# Side-chain requirements of a minibinder against an ADP-ribosylglycohydrolase

Target, an ADP-ribosylglycohydrolase from Alphaproteobacteria: MTEQPNDTRHFCPGCGAPQRHFARYPWYFCSSCLETATDAEGKVLVFGNASVSGGLSWGYRDRPGERDSRALEVVCLIGGRPVLVHEARFGGVVAEPIPDRPLLDDKHVVILNRTHRLEDARARLEPVG

Starting minibinder, 63 residues: MKKEILKILKEIKKDMGSDPKYAELEDDMQDVIEDFEMTGKINLKVIFKKFRRFLKEKYGKLQ

A model of the two together, with the target as the first chain:
Amino acid sequence: MTEQPNDTRHFCPGCGAPQRHFARYPWYFCSSCLETATDAEGKVLVFGNASVSGGLSWGYRDRPGERDSRALEVVCLIGGRPVLVHEARFGGVVAEPIPDRPLLDDKHVVILNRTHRLEDARARLEPVG
Amino acid sequence: MKKEILKILKEIKKDMGSDPKYAELEDDMQDVIEDFEMTGKINLKVIFKKFRRFLKEKYGKLQ
């Protein structure tokens, strides 16, 4: 089944707020929910672009001097739910529920929603600048 | 400034739509518009790389 083009409403899976529907990301989380994303220990994450040429970066809100800019996919938590965070094709950061399909290879995927993976994930963080 | 950027992107898409050889590129420009509407961001390097041929042909001299 296909949705009609230009559907006017979608609801954020995190908070239920109405937002515009986009068929390529039918279950995207709103920006407010993305700002609440955490690792398995509840530490708040920040996301952005790795450079002016795009890419994904992630780090901790309370440690703004350190980022990992080599990941393409980050698995973390929004409201306790596992989510996949990645770059949209033409720019910007998107969070959506974990898809049923396999994730990218280990060097491009960072797992933050499982406590035993945090040490390796945090080892990727490098000083900014 | 979001409204002005959207207007420019839609004008570029309209220019692509006037020539059937850009039909696939026009579809990609619609995806650019949607990504910008959703995230508020544009990756200019990806856009210029993807649309380089169209931009050269539209704004450069053609034989």

The site combines charged and aromatic side chains. Target R20, R24 and R89 form salt bridges with acidic residues along helix 2 of the binder, while target F22, Y25 and Y28 form a patch around binder M38. Target F90, in a loop, meets both helix 2 and helix 3. All structures and binding outcomes here are computed predictions, not experimental measurements.

Each candidate is made from, and compared with, the best design so far, called the reference.

## 1. K41S

K41S, in the binder loop between helices 2 and 3, improves predicted binding. The lysine rests against target G92, whereas the serine only grazes target N49, F90, G91 and G92. A small residue may fit more easily beside these glycines, although no new bond explains the gain. The edit is carried forward.

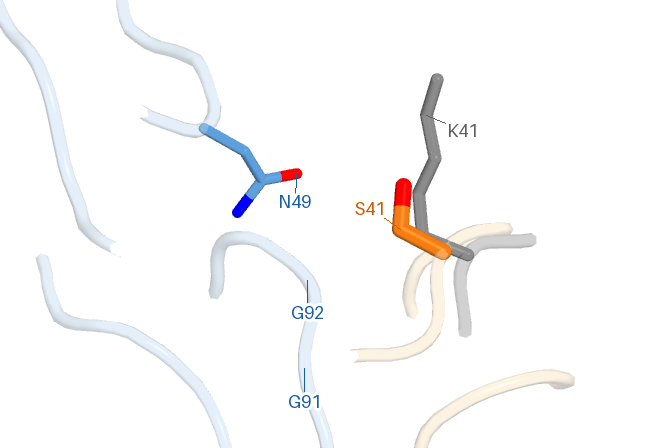
K41S near target N49, G91 and G92, with the old side chain gray, the new one orange and target residues blue. Each close-up shows one of several predicted models, with close polar atoms joined by dashes; the text goes by what most predictions agree on, which may be fewer bonds.

## 2. N43H

N43H, in the same loop, is predicted to weaken binding. Both residues make a backbone hydrogen bond with target F90. Histidine adds a hydrogen bond to target E87 and contacts G54, F90 and G91, but loses the asparagine's bond to the backbone of target S53. The compact amide may suit this position better, and N43 stays.

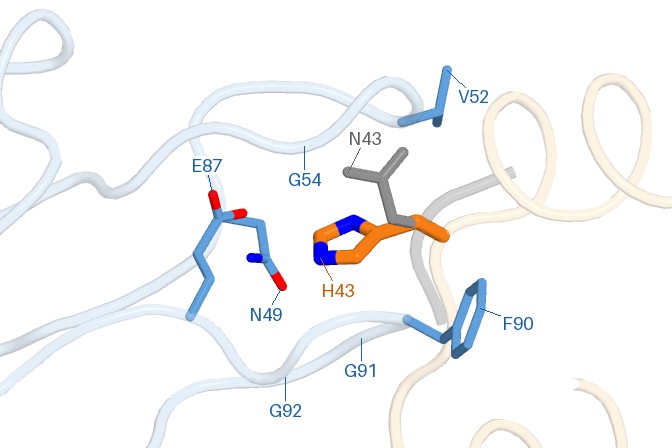
N43H among target N49, V52, G54, E87, F90, G91 and G92.

## 3. D28N and F51S

With D28N in helix 2 and F51S in helix 3, the candidate is far less likely to bind, by the model. In the reference, binder D28 forms a salt bridge with target R89, and binder F51 brushes target F90. The candidate cannot be placed reliably, and losing the charge, the aromatic ring or both could be responsible. Neither edit is kept.

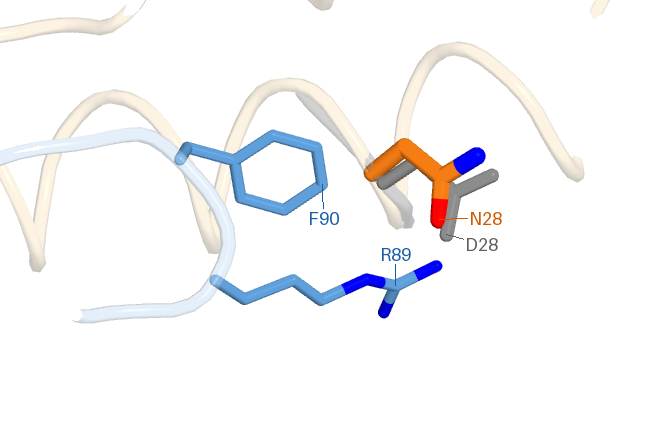
D28N with target R89 and F90.

## 4. I42L and V46K

Together, I42L in the loop and V46K in helix 3 are predicted to stabilize the complex. Position 42 remains in marginal contact with target F90 and G91, while position 46 trades packing against F90 for a salt bridge with target E87. Binder D35 gains a hydrogen bond to the backbone of target R89, and binder I47 and K50 settle against target F90. The new charge pair is a plausible cause, though it is not isolated here. Both edits enter the reference.

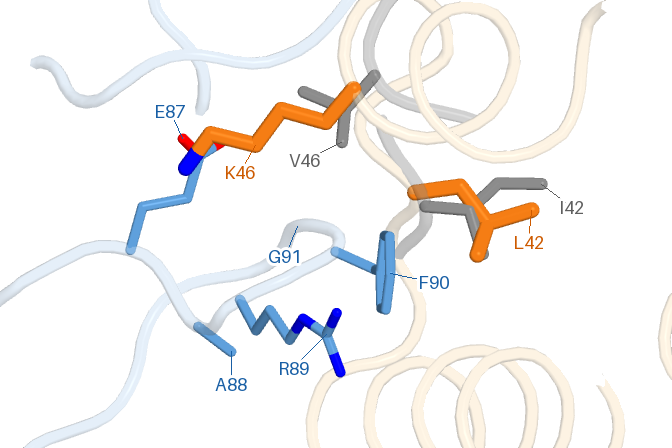
V46K and I42L beside target E87, A88, R89, F90 and G91.

## 5. K46E

Predicted binding is greatly reduced by the charge reversal K46E. The salt bridge to target E87 disappears, and the glutamate only skims target R89 and F90. Binder D35 also loses its bond to the R89 backbone. Repulsion from E87 is a likely reason, which supports a role for the positive charge. K46 is retained.

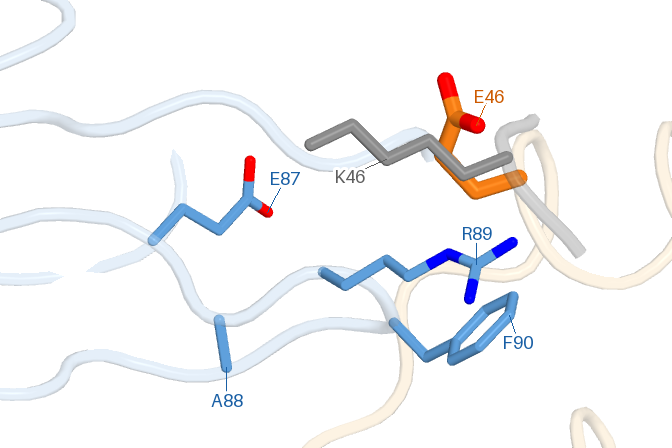
K46E with target E87, A88, R89 and F90.

## 6. E34R and L42Y

The pairing of E34R in helix 2 with L42Y in the loop is predicted to be very harmful. Binder E34 lies against target F22 and pairs with target R24, while binder L42 hardly reaches the target. Arginine could repel R24 and tyrosine could crowd the loop, but no dependable arrangement emerges to show either. Both edits are dropped.

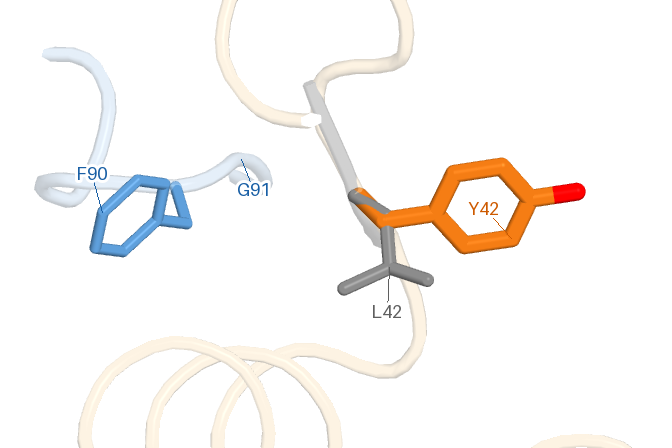
L42Y near target F90 and G91.

## 7. E37W and K46Y

E37W in helix 2 and K46Y in helix 3 are predicted to destabilize the complex severely. They remove the charges that link binder E37 to target R20 and binder K46 to target E87. The candidate's placement is too uncertain to say what the new rings touch, and the reference stands.

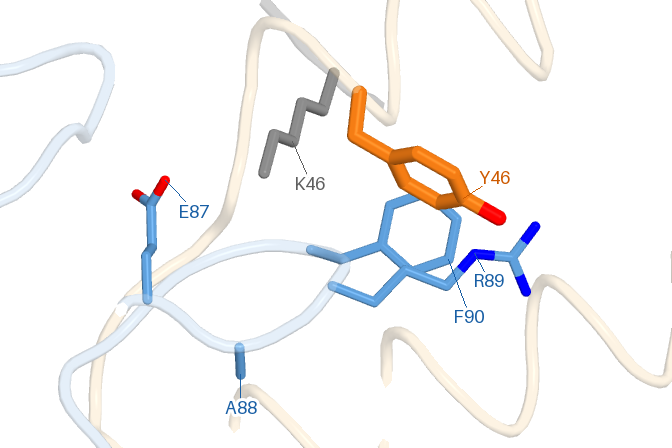
K46Y, laid onto the earlier design's pose, with target E87, A88, R89 and F90.

## 8. E37R and F51R

By the model, E37R with F51R makes binding much less likely. Arginine replaces both the acidic partner of target R20 and a ring that, in the current reference, lies against target F90. Charge repulsion and lost hydrophobic packing are both plausible, but the new contacts cannot be assigned with confidence. Neither edit is adopted.

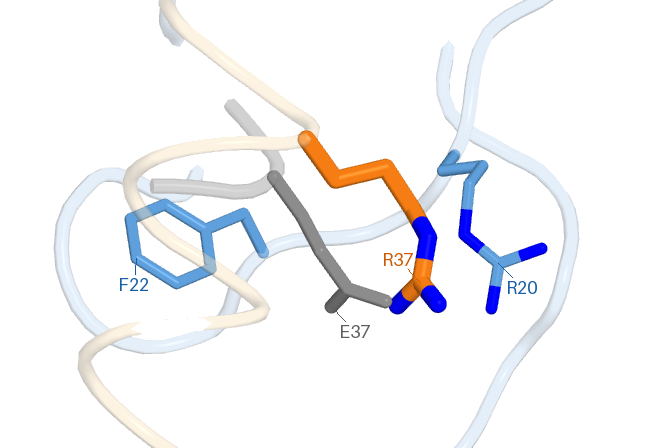
E37R beside target R20 and F22.

## 9. G17K

G17K, in helix 1, is predicted to strengthen binding. Neither residue touches the target consistently, so contacts do not explain the result. Lysine favors helices more than glycine does and might steady the binder's fold. This candidate becomes the reference.

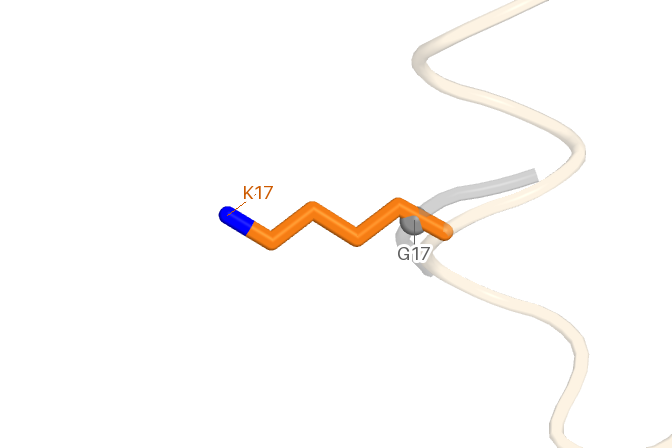
G17K, with no target residue close enough to draw.

## 10. V32A and M38A

V32A and M38A, both in helix 2, sharply reduce predicted binding. Alanine at 32 still reaches target F90, but alanine at 38 keeps only target F22, losing Y25 and Y28. Binder T39 also loses its hydrogen bond to the backbone of target G91, although binder D35 gains one to target Y25. An underfilled aromatic patch is a likely cause, but V32A may contribute. Both edits are discarded.

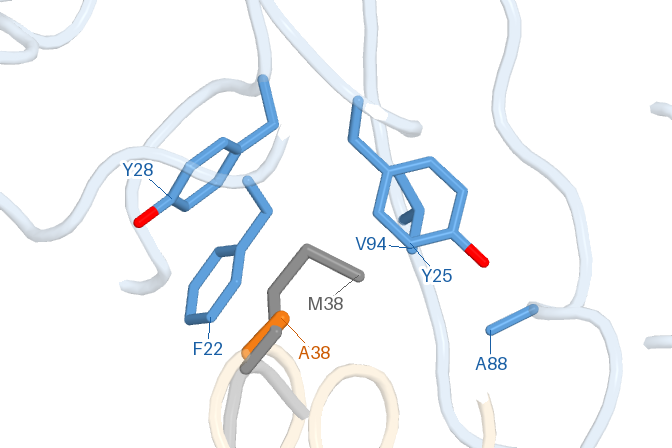
M38A with target F22, Y25, Y28, A88 and V94.

## 11. M38L

M38L leaves predicted binding essentially unchanged. Like methionine, leucine reaches target F22, Y25 and Y28, suggesting that the patch needs hydrophobic bulk more than methionine itself. The reference keeps M38.

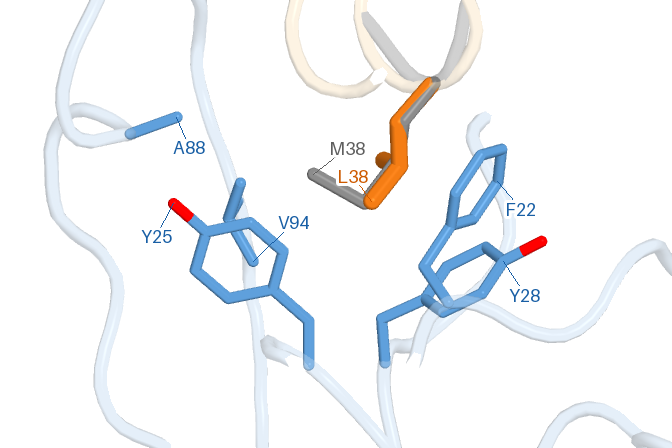
M38L with target F22, Y25, Y28, A88 and V94.

## 12. K50V

K50V, in helix 3, is predicted to weaken binding greatly. Valine preserves contact with target F90 and removes a positive charge near target R89, which looks favorable locally. However, binder K46 loses its salt bridge to target E87, binder N43 its packing against E87, and binder F51 its packing against F90. The lysine may help hold these neighbors in position, and it stays.

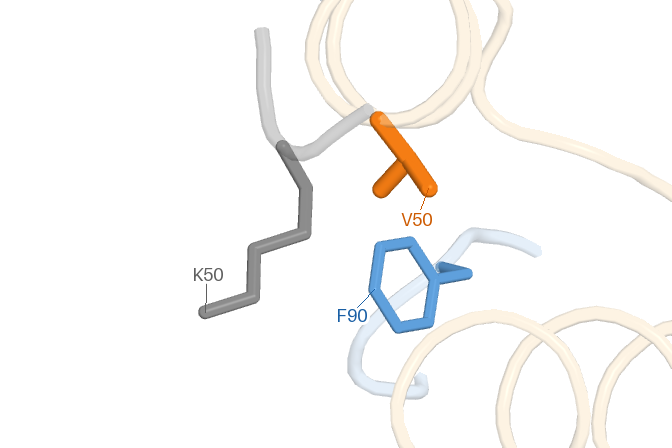
K50V near target F90, with the old binder laid onto the new pose.

## 13. I47T

I47T, also in helix 3, is predicted to be harmful. Isoleucine sits against target F90, which the smaller, polar threonine scarcely reaches. Hydrogen bonds from binder T39 to target G91 and from binder N43 to target E87 are lost too. Poorer hydrophobic cover of the ring may be the cause, and the edit is set aside.

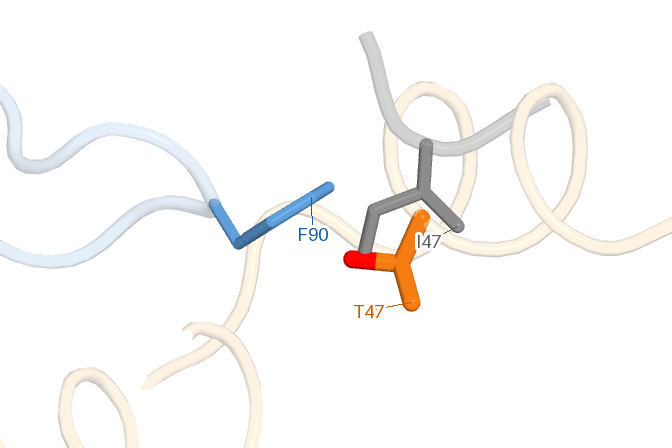
I47T beside target F90.

## 14. I47V

At the same position, I47V is predicted to be harmless, with no clear gain. Valine maintains contact with target F90, although the bond from binder T39 to target G91 is again lost. Because valine and threonine are similar in size, nonpolar character appears to matter more than length here. I47 remains in the reference.

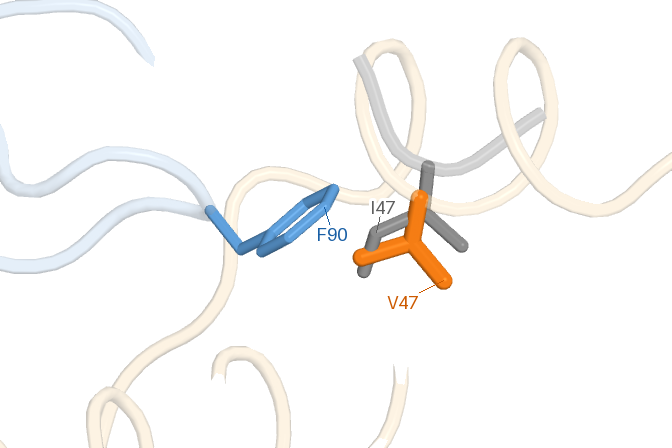
I47V beside target F90.

## 15. D28I

With D28I in helix 2, predicted binding is greatly reduced. The salt bridge to target R89 gives way to a glancing contact with target F90, and binder N43 and F51 lose packing. The acid therefore appears important, consistent with candidate 3, which also neutralizes it. D28 is kept.

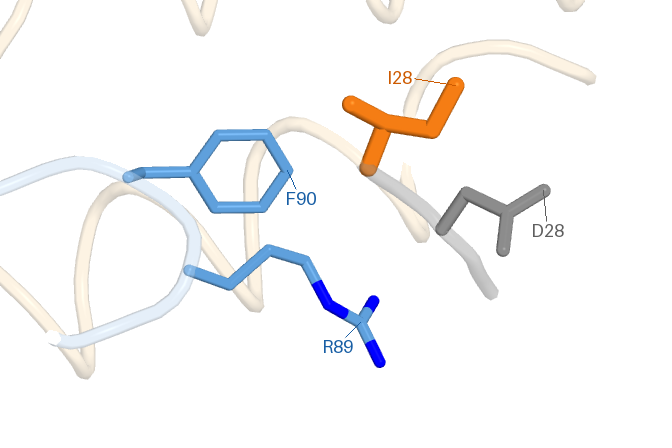
D28I with target R89 and F90.

## 16. E37W

On its own, E37W is predicted to destabilize the complex. Tryptophan lies against target R20 and F22, but this apparently does not replace the glutamate's salt bridge to R20. The loss is milder than in candidate 7, suggesting that K46Y adds to the damage there. The edit is not carried forward.

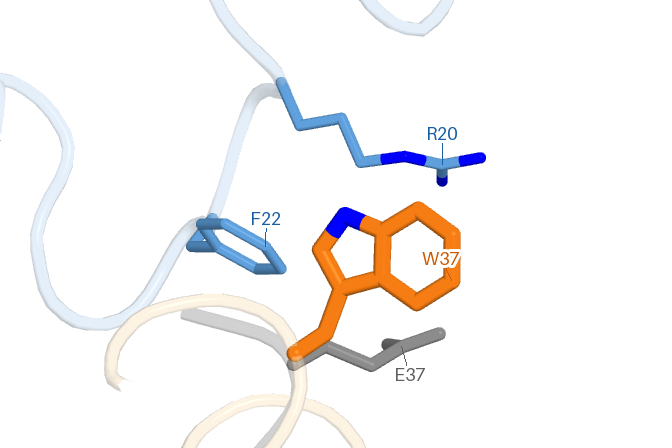
E37W beside target R20 and F22.

## The resulting design

The best design carries G17K, K41S, I42L and V46K. By the model, it is far more likely to bind than the starting design, and its interface is predicted with confidence.

Final sequence: MKKEILKILKEIKKDMKSDPKYAELEDDMQDVIEDFEMTGSLNLKKIFKKFRRFLKEKYGKLQ

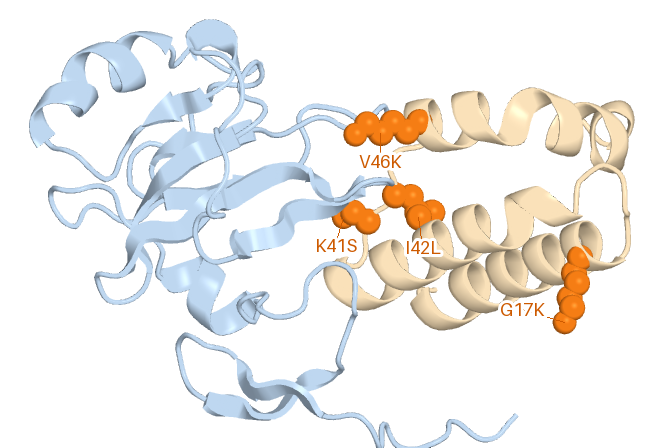
The final complex, with the target pale blue, the binder pale orange and side chains that differ from the start as orange spheres.

## What the target wants from a binder

The predictions favor an acidic face on helix 2, with binder D28 opposite target R89, binder E37 opposite target R20, and binder D31, E34 and D35 around target R24. Single edits support D28 and E37, while the case for the others rests mainly on their contacts. On helix 3, lysine is favored at 46, facing target E87, and at 50, despite the nearby target R89.

The target's aromatic rings are best served by nonpolar partners: methionine or leucine at binder position 38 for F22, Y25 and Y28, and isoleucine or valine at 47 for F90, alongside binder V32 and F51. In the binder's loop, serine is preferred to lysine at 41 and asparagine to histidine at 43. Away from the interface, lysine is preferred to glycine at 17.

The predictions argue against neutralizing or reversing the paired charges, shortening 32 and 38 together to alanine, placing threonine at 47, and exchanging K50 for valine.